# Mutating a minibinder against a DUF3024 protein

The target is a DUF3024 domain-containing protein from Desulfuromonadia, possibly just one domain of the full protein.

Target sequence: MALPELVKRSVETKLQRYCEQKVPSDVPLRILYTLRGNSVTIIESRPHYCENDRWVEVPVAQFRFSPEQRLWSLYWADRNLRWHPYEGLDPDPKIETLLQEIDRDPTCIFWG

The site consists mostly of loops and strands, spanning the target's R46 to P59, W76 to R79, E87 and the C-terminal stretch from R104 to G112. The binder is a helical, 68-residue miniprotein and serves as the first working design.

Starting binder: SELDRIMAEEADYVRRLIELIRAYRAGEVSERTLDQALTGRFPRFRELFEENPEAEAEFKARLRRRAQ

This is the structural model for those sequences.
């Protein structure tokens, strides 16, 4: 089920601001998001560690909205790119809470 | 080596992982939390370890020694 339209507009504004503010424009690093259905995925795009002409896209975090509960749940990606619930934060009604948690990154699994 | 270079470039991340190991040893962080940080992904080292599994083993060994 897709996000309600007012929620979607608010979420897109907050995500765009977060992604733009996260990286200065003079760094070879891009932070992007995708929104598909009820899910937001934060993606880091950066050069490969030794082949600088090769770019890699790395999923960082995923936020999943439950329309029934009206709560966002935070997920992290393992090395096989499979998503797992993040245990350090309970589902929350505000996407900003999840954005703040991945910025804090207390368990070193989002930004490092 | 590439491991040495990246560890120098990502010194803050390396320091935070060492602190996380110490927090685990002090009972402040669960084993599951530490395992996720050390086996789930390595944001700055993902491709290096994927392409060089022996570098991952060496990295973890260095972290544990430095956390002592």
């Amino acid at each position: 089920m897709a996000l309600p339209e007012l929620v979607k507009r608010s979420v897109e504004t907050k995500l765009q601001r977060y992604c733009e503010q996260k990286v200065p424009s003079d760094v070879p690093l891009r932070i992007l998001y995708t929104l598909r259905g009820n899910s937001v995925t934060i993606i880091e795009s950066r050069p490969h560690y030794c082949e600088n002409d090769r770019w890699v896209e790395v999923p960082v975090a995923q936020f999943r909205f439950s329309p029934e509960q009206r709560l966002w749940s935070l997920y992290w990606a393992d090395r096989n790119l499979r998503w797992h619930p993040y245990e350090g934060l309970d589902p929350d009604p505000k996407i900003e809470t999840l954005l703040q948690e991945i910025d804090r990154d207390p368990t070193c699994i989002f930004w490092g | 080596s590439e491991l040495d270079r990246i560890m120098a470039e990502e010194a803050d991340y390396v320091r935070r992982l060492i602190e996380l190991i110490r927090a685990y040893r002090a009972g402040e962080v669960s084993e599951r939390t530490l395992d996720q940080a050390l086996t789930g992904r390595f944001p700055r080292f993902r491709e290096l370890f994927e392409e060089n599994p022996e570098a991952e083993a060496e990295f973890k060994a260095r972290l544990r020694r430095r956390a002592q």

All structures and outcomes here are computed, and none has been tested experimentally. Mutations always refer to the binder, and each variant is compared with the working design it comes from.

## 1. G40→A and K60→R

G40, in helix 3, makes a backbone-to-backbone hydrogen bond with the target's R79, and K60, in helix 5, lies near that same positive side chain. After both mutations, predicted affinity is lower, and the working design stays.

A40 rests against the target's W76 and I109 but lacks the backbone bond, a plausible cost. R60 leaves the like charges close together.

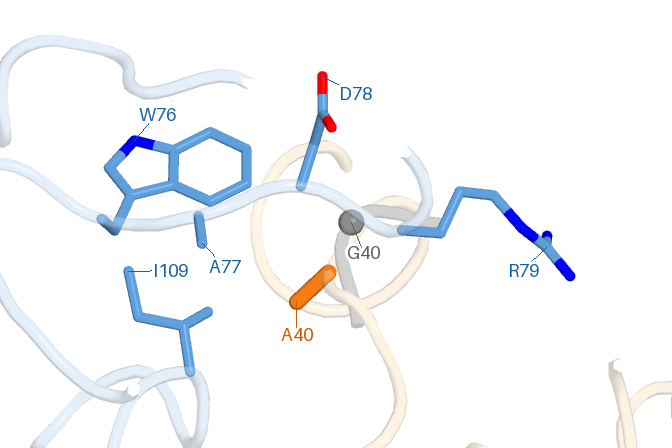
G40→A beside the target's W76, R79 and I109, with the old side chain gray, the new one orange and target residues blue. Dashes in these pictures mark polar contacts in a single prediction; the text counts only contacts that most of the models share.

## 2. G40→H and L48→Y

G40 bonds to the backbone of the target's R79, while L48, in helix 4, lies against the target's Y49. With both mutations, the modelled complex is more stable, and this becomes the working design.

H40 keeps the backbone bond and adds contact with the target's W76, and Y48 still meets Y49. Either new ring could improve packing against its aromatic neighbor.

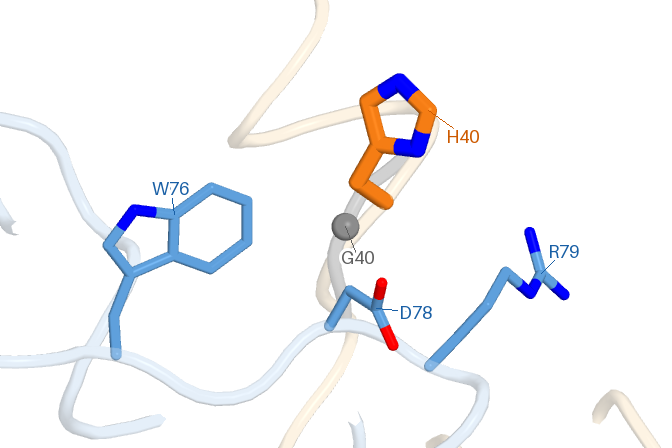
G40→H with the target's W76, D78 and R79.

## 3. A23→R and Q36→R

A23, in helix 2, has no lasting target contact, and Q36, in helix 3, leans on the target's W76. Predicted binding is about unchanged, so neither mutation is kept.

R23 hydrogen-bonds to the backbone of the target's P106, and R36 adds a salt bridge to its E87. The binder's P43 meanwhile loses the target's W111 and G112, perhaps cancelling the gains.

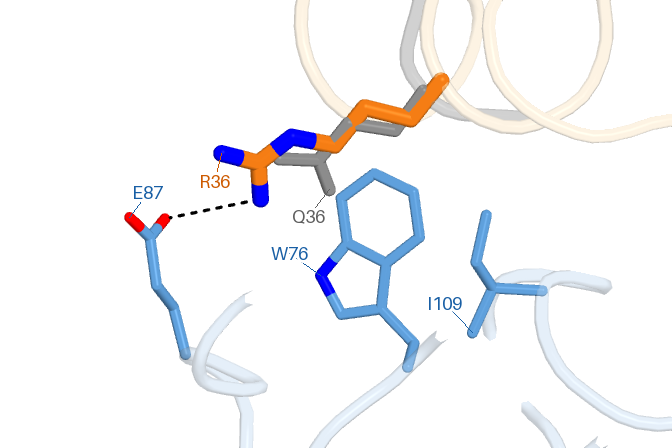
Q36→R with the target's W76, E87 and I109.

## 4. H40→A and F42→S

H40 touches the target's W76 and bonds to the R79 backbone; F42, in the following loop, lies against R79. The pair is expected to weaken binding greatly and is dropped.

The binder cannot be placed reliably. Removing both rings may leave this patch of the target with too little to pack against.

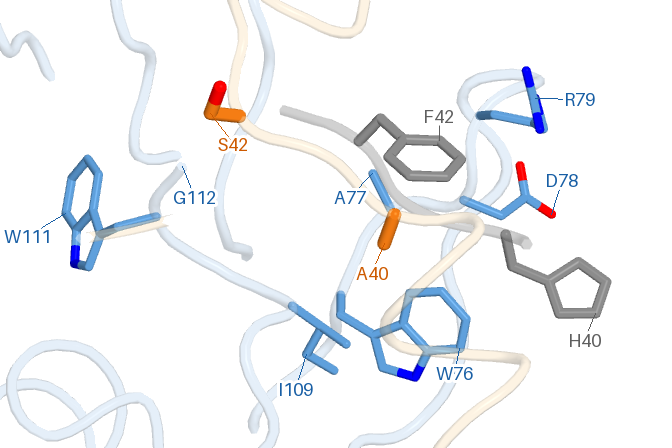
H40→A and F42→S laid onto the earlier pose, near the target's W76 and R79.

## 5. E47→D and E51→K

In helix 4, E47 touches the target's V56, and E51 hydrogen-bonds to its H48 and Y49. After these mutations, computed affinity falls, and both are set aside.

D47 and K51 each rest on the target's Y49, but the hydrogen bonds from position 51 are gone, and the binder's R5 and I6 lose Y49 too. Short acids and positive side chains may fit poorly here, though their effects cannot be separated.

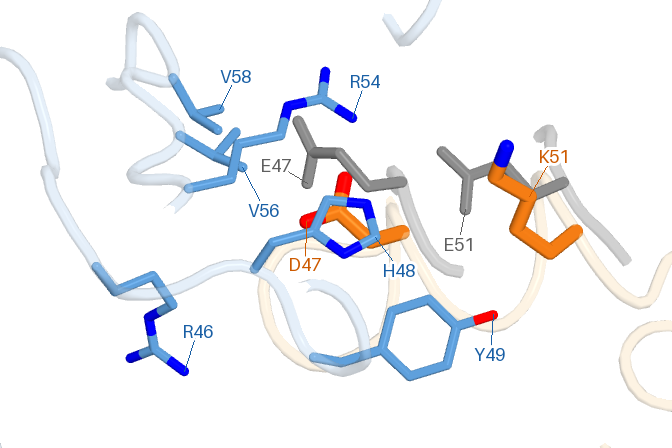
E47→D and E51→K with the target's H48, Y49, R54 and V56.

## 6. Y13→F and R41→K

Y13, in helix 2, contacts the target's G112. Loop residue R41 hydrogen-bonds to the backbone of the target's P59, A77, I109 and F110, and touches W76 and I109. With both mutations, the predicted complex is far less stable, and the working design stands.

No dependable pose emerges. Lysine keeps the charge but probably cannot reproduce arginine's fan of hydrogen bonds; the missing tyrosine hydroxyl could also matter.

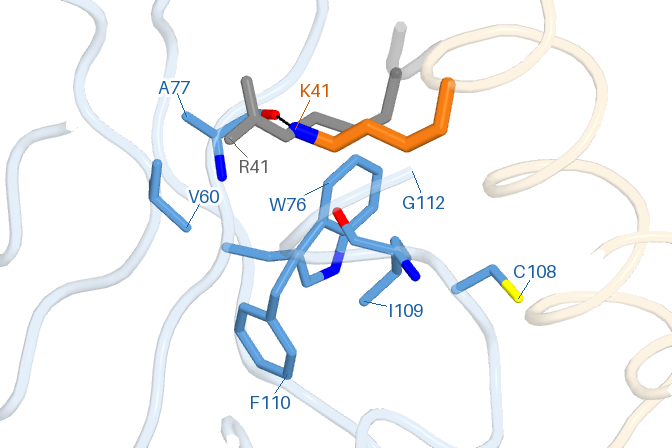
R41→K with the target's W76, A77, I109 and F110.

## 7. L20→V and R41→K

L20, in helix 2, sits against the target's C108, and R41 links several target backbone segments. Modelled binding is sharply reduced, and the variant is discarded.

K41 bonds only to the target's I109, while the shorter V20 merely grazes P106 and T107. The binder's R5 and I6 also lose the target's Y49. The shrunken network supports a need for arginine, although V20 may share the cost.

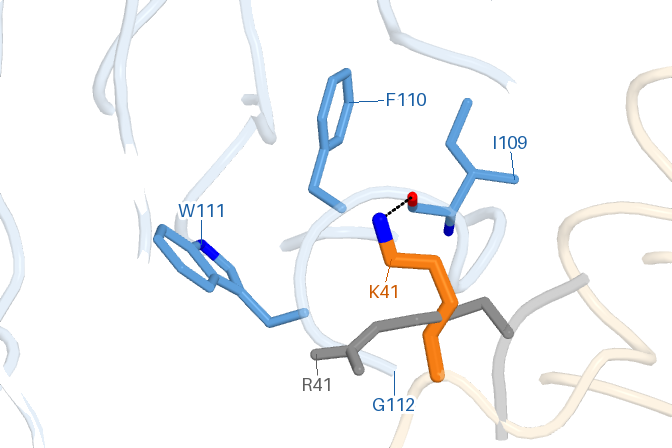
R41→K near the target's I109 and F110, with the old binder laid onto the new pose.

## 8. Y13→P and R41→L

Y13 meets the target's G112, and R41 bonds to the target backbone around I109. These mutations are expected to weaken binding severely, and neither is retained.

The binder's position becomes uncertain. Leucine's side chain cannot donate hydrogen bonds, and proline may disrupt helix 2.

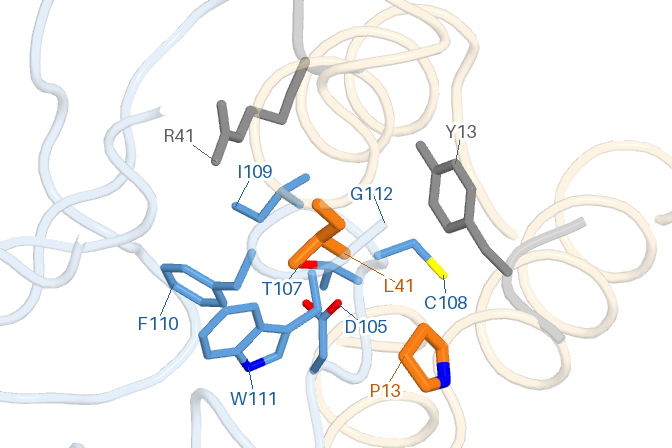
R41→L and Y13→P laid onto the earlier pose, near the target's I109, F110 and G112.

## 9. E2→Q and R16→Q

E2, in helix 1, just brushes the target's Y49. R16, in helix 2, forms a salt bridge with the target's D105 and lies against C108. Predicted affinity is much lower, so the working design remains.

No reliable complex forms in the prediction. Neutral glutamine cannot make the salt bridge, which seems a likelier cause than the peripheral E2→Q.

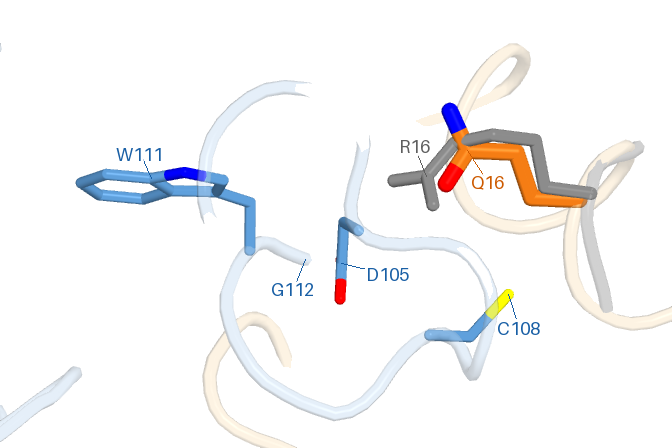
R16→Q laid onto the earlier pose, near the target's D105 and C108.

## 10. T33→Q and F49→E

T33, in helix 3, touches the target's T107, and F49, in helix 4, grazes its R79. With both mutations, the computed complex is less stable, and they are not kept.

Both positions retain their contacts. Elsewhere, the binder's A37 gains the target's C108, P43 loses W111 and G112, and N52 loses its bond to Y49. The effect may be indirect, perhaps through altered packing within the binder.

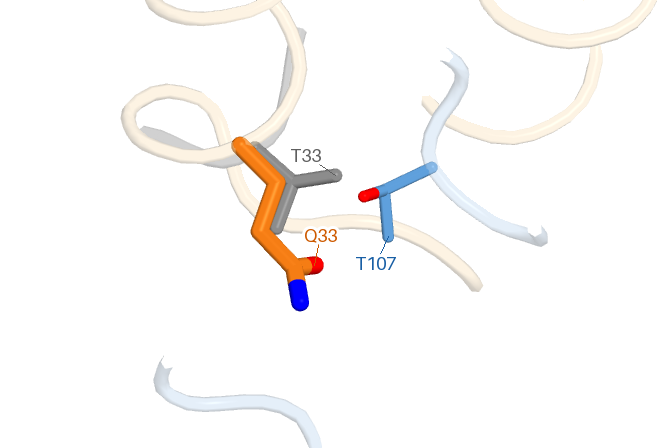
T33→Q beside the target's T107.

## 11. F42→M and E51→R

F42 rests on the target's R79, and E51 hydrogen-bonds to its H48 and Y49. Predicted binding is greatly reduced, and the variant is dropped.

The binder shifts, bringing M42 to the target's G112 and R51 to its C50. The binder's R16 loses its salt bridge, R5 and I6 leave the target's Y49, and the binder's R46 approaches the target's like-charged R46. As in variant 5, a positive residue at 51 may be unsuitable, but the lost ring could also contribute.

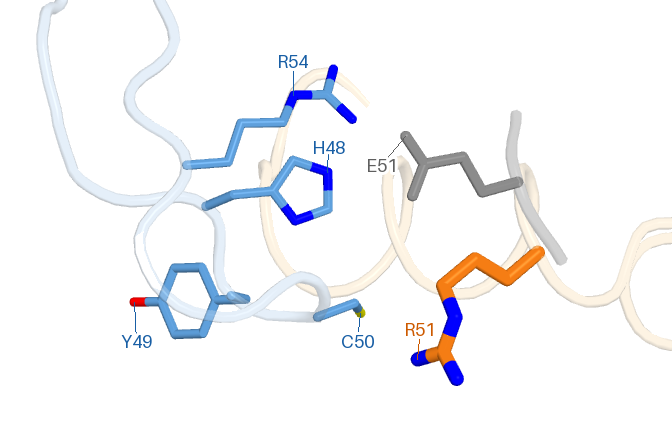
E51→R with the target's H48, Y49, C50 and R54.

## 12. R46→A and E56→Y

The binder's R46, in helix 4, touches the target's L81, and E56, in helix 5, forms a salt bridge with the target's R79. The pair is expected to weaken binding substantially and is set aside.

The pose is unresolved. Losing the salt bridge is a plausible cause, though alanine also removes packing.

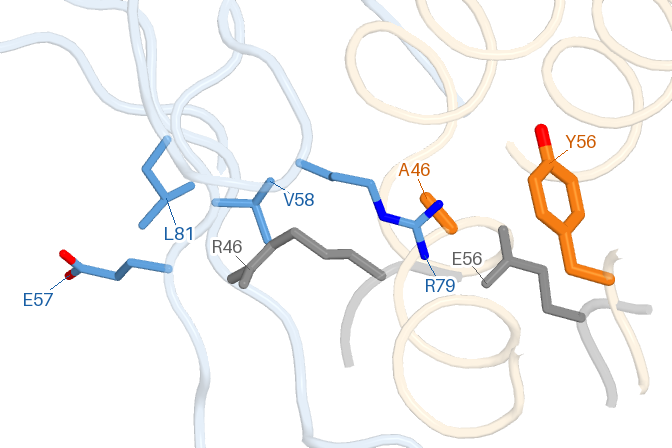
R46→A and E56→Y laid onto the earlier pose, near the target's R79 and L81.

## 13. R16→Q and E50→L

R16 pairs with the target's D105 and touches C108, while E50, in helix 4, only skims the target's R79. Modelled affinity is far lower, and the working design is retained.

There is no trustworthy placement. The same result with a different partner in variant 9 points toward R16→Q, without isolating it.

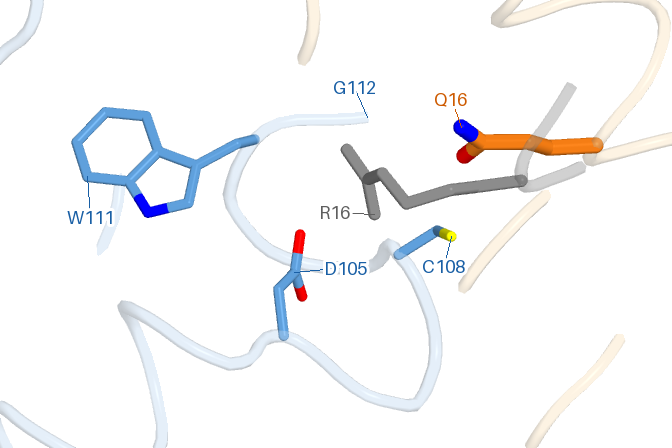
R16→Q with the target's D105, C108 and G112.

## 14. Q36→L and R46→E

Q36 lies against the target's W76, and the binder's R46 against the target's L81. With both mutations, the predicted complex is more stable, and this becomes the working design.

L36 stays on W76, E46 packs against the target's R79, and the binder's R16 gains a bond to the target's R104 backbone. Leucine may suit the tryptophan better, and removing a positive charge may help near the target's arginines. Either could account for the gain.

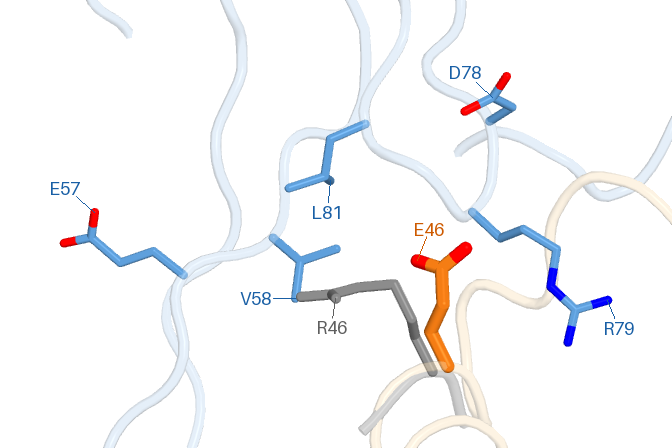
R46→E with the target's V58, R79 and L81.

## 15. R5→Y and E46→L

R5, in helix 1, bonds to the backbone of the target's Y49, and E46 touches the target's R79. Computed binding is essentially unchanged, so the working design stays.

Y5 makes no persistent contact, and L46 meets the target's V58. The binder's L36 gains the target's T107, while F42 loses R79. Neither the R5 bond nor an acid at 46 appears essential.

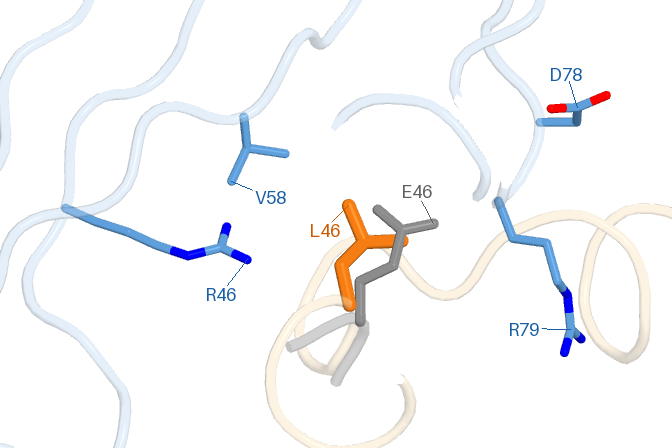
E46→L with the target's R46, V58 and R79.

## 16. P43→W and E47→I

Loop residue P43 nestles against the target's I109 through G112, and its backbone bonds to the target's R46. E47 forms a salt bridge with that arginine and touches Y49 and V56. These mutations are expected to weaken binding greatly and are discarded.

No clear pose is found. Tryptophan may crowd the space that proline fills, and isoleucine cannot pair with a charge.

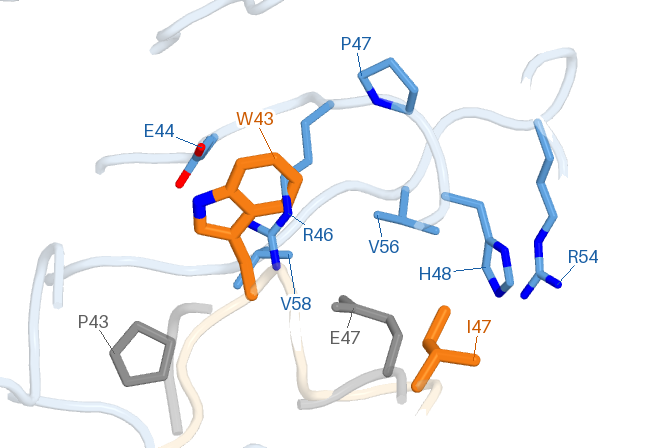
P43→W and E47→I laid onto the earlier pose, near the target's R46, H48 and V56.

## 17. R41→K and E46→Y

R41 bonds to the backbone of the target's P59, A77 and I109, and E46 lies against its R79. Predicted affinity is much lower, and neither mutation carries forward.

The binder has no dependable placement. R41→K has now accompanied large predicted losses with three different partners, making it the likelier cause.

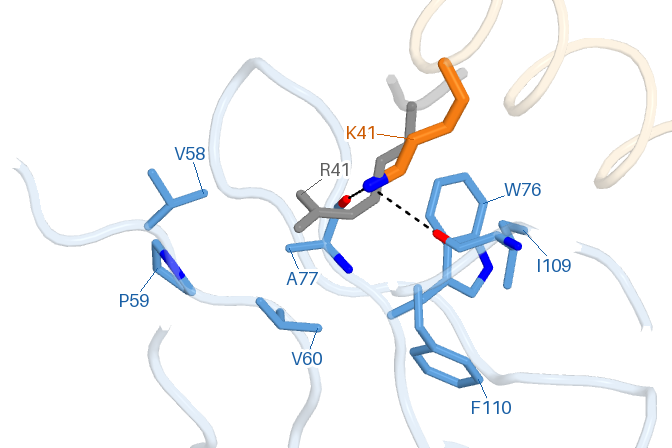
R41→K with the target's P59, A77 and I109.

## 18. Y13→F and R16→S

Y13 touches the target's G112. R16 pairs with D105, contacts C108 and bonds to the backbone of R104, D105 and G112, all on the target. With both mutations, the modelled complex is far less stable, and the working design holds.

The pose is again uncertain. Serine lacks arginine's reach and charge, a likely explanation, though Y13→F is not cleared.

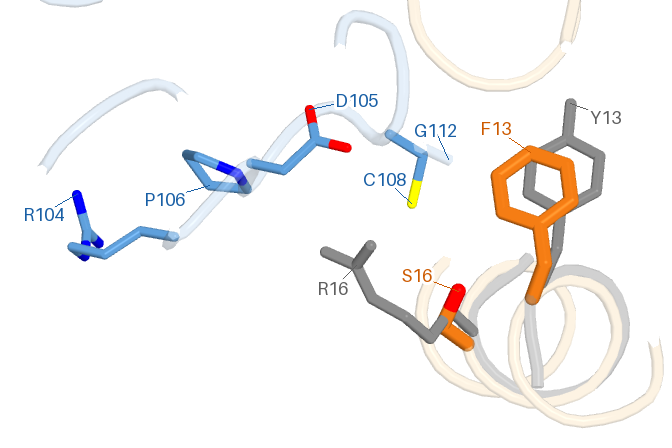
R16→S and Y13→F laid onto the earlier pose, near the target's R104, D105 and G112.

## 19. A26→T and H40→G

A26, in helix 2, makes no regular target contact, while H40 touches the target's W76 and bonds to the R79 backbone. Predicted binding is sharply reduced, and the variant is not kept.

T26 stays out of contact, and G40 only brushes the target's W76, D78 and R79. The binder's L36 gains the target's T107 and I109, but R5 loses its backbone bond, R16 its salt bridge and T33 its contact. Histidine probably helps seat helix 3, though an indirect effect of T26 remains possible.

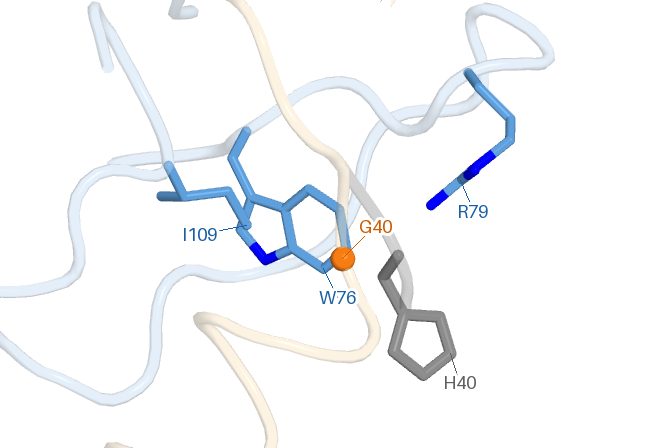
H40→G with the target's W76, R79 and I109.

## The resulting design

The best design is variant 14, carrying Q36→L, G40→H, R46→E and L48→Y. Its interface is modelled with confidence, and it is predicted to bind far better than the starting design.

Final binder: SELDRIMAEEADYVRRLIELIRAYRAGEVSERTLDLALTHRFPRFEEYFEENPEAEAEFKARLRRRAQ

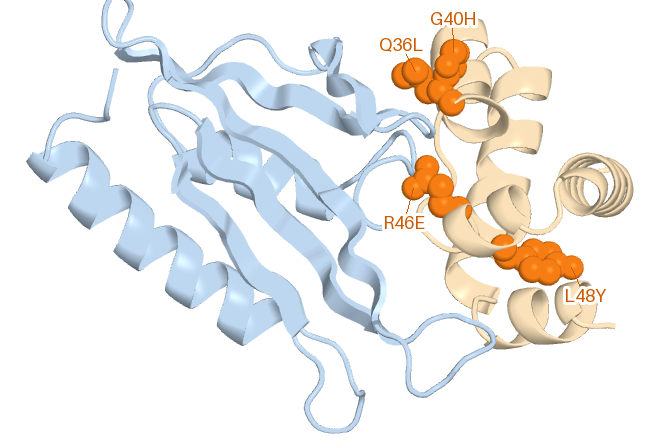
The final complex, with the target pale blue, the binder pale orange and side chains that differ from the start as orange spheres.

## What this target wants

Since mutations come in pairs, individual preferences are inferred. The predictions most consistently favor arginine at binder positions 16 and 41: R16 pairs with the target's D105, and R41 links target backbone segments. Variants with glutamine or serine at 16, or lysine or leucine at 41, all show large predicted losses.

Around the target's W76 and R79, the predictions favor leucine at 36, histidine at 40, phenylalanine at 42 and an acidic partner at 56, with glutamate or leucine tolerated at 46. Against the target's C-terminal stretch, they favor keeping Y13, L20 and the compact P43. Near the target's R46, H48, Y49 and R54, they favor glutamates at 47 and 51 alongside Y48.

The predictions argue against a positive charge at 51, small side chains at 40 and a bulky one at 43. Extra polar contacts from arginines at 23 and 36 bring no net predicted benefit.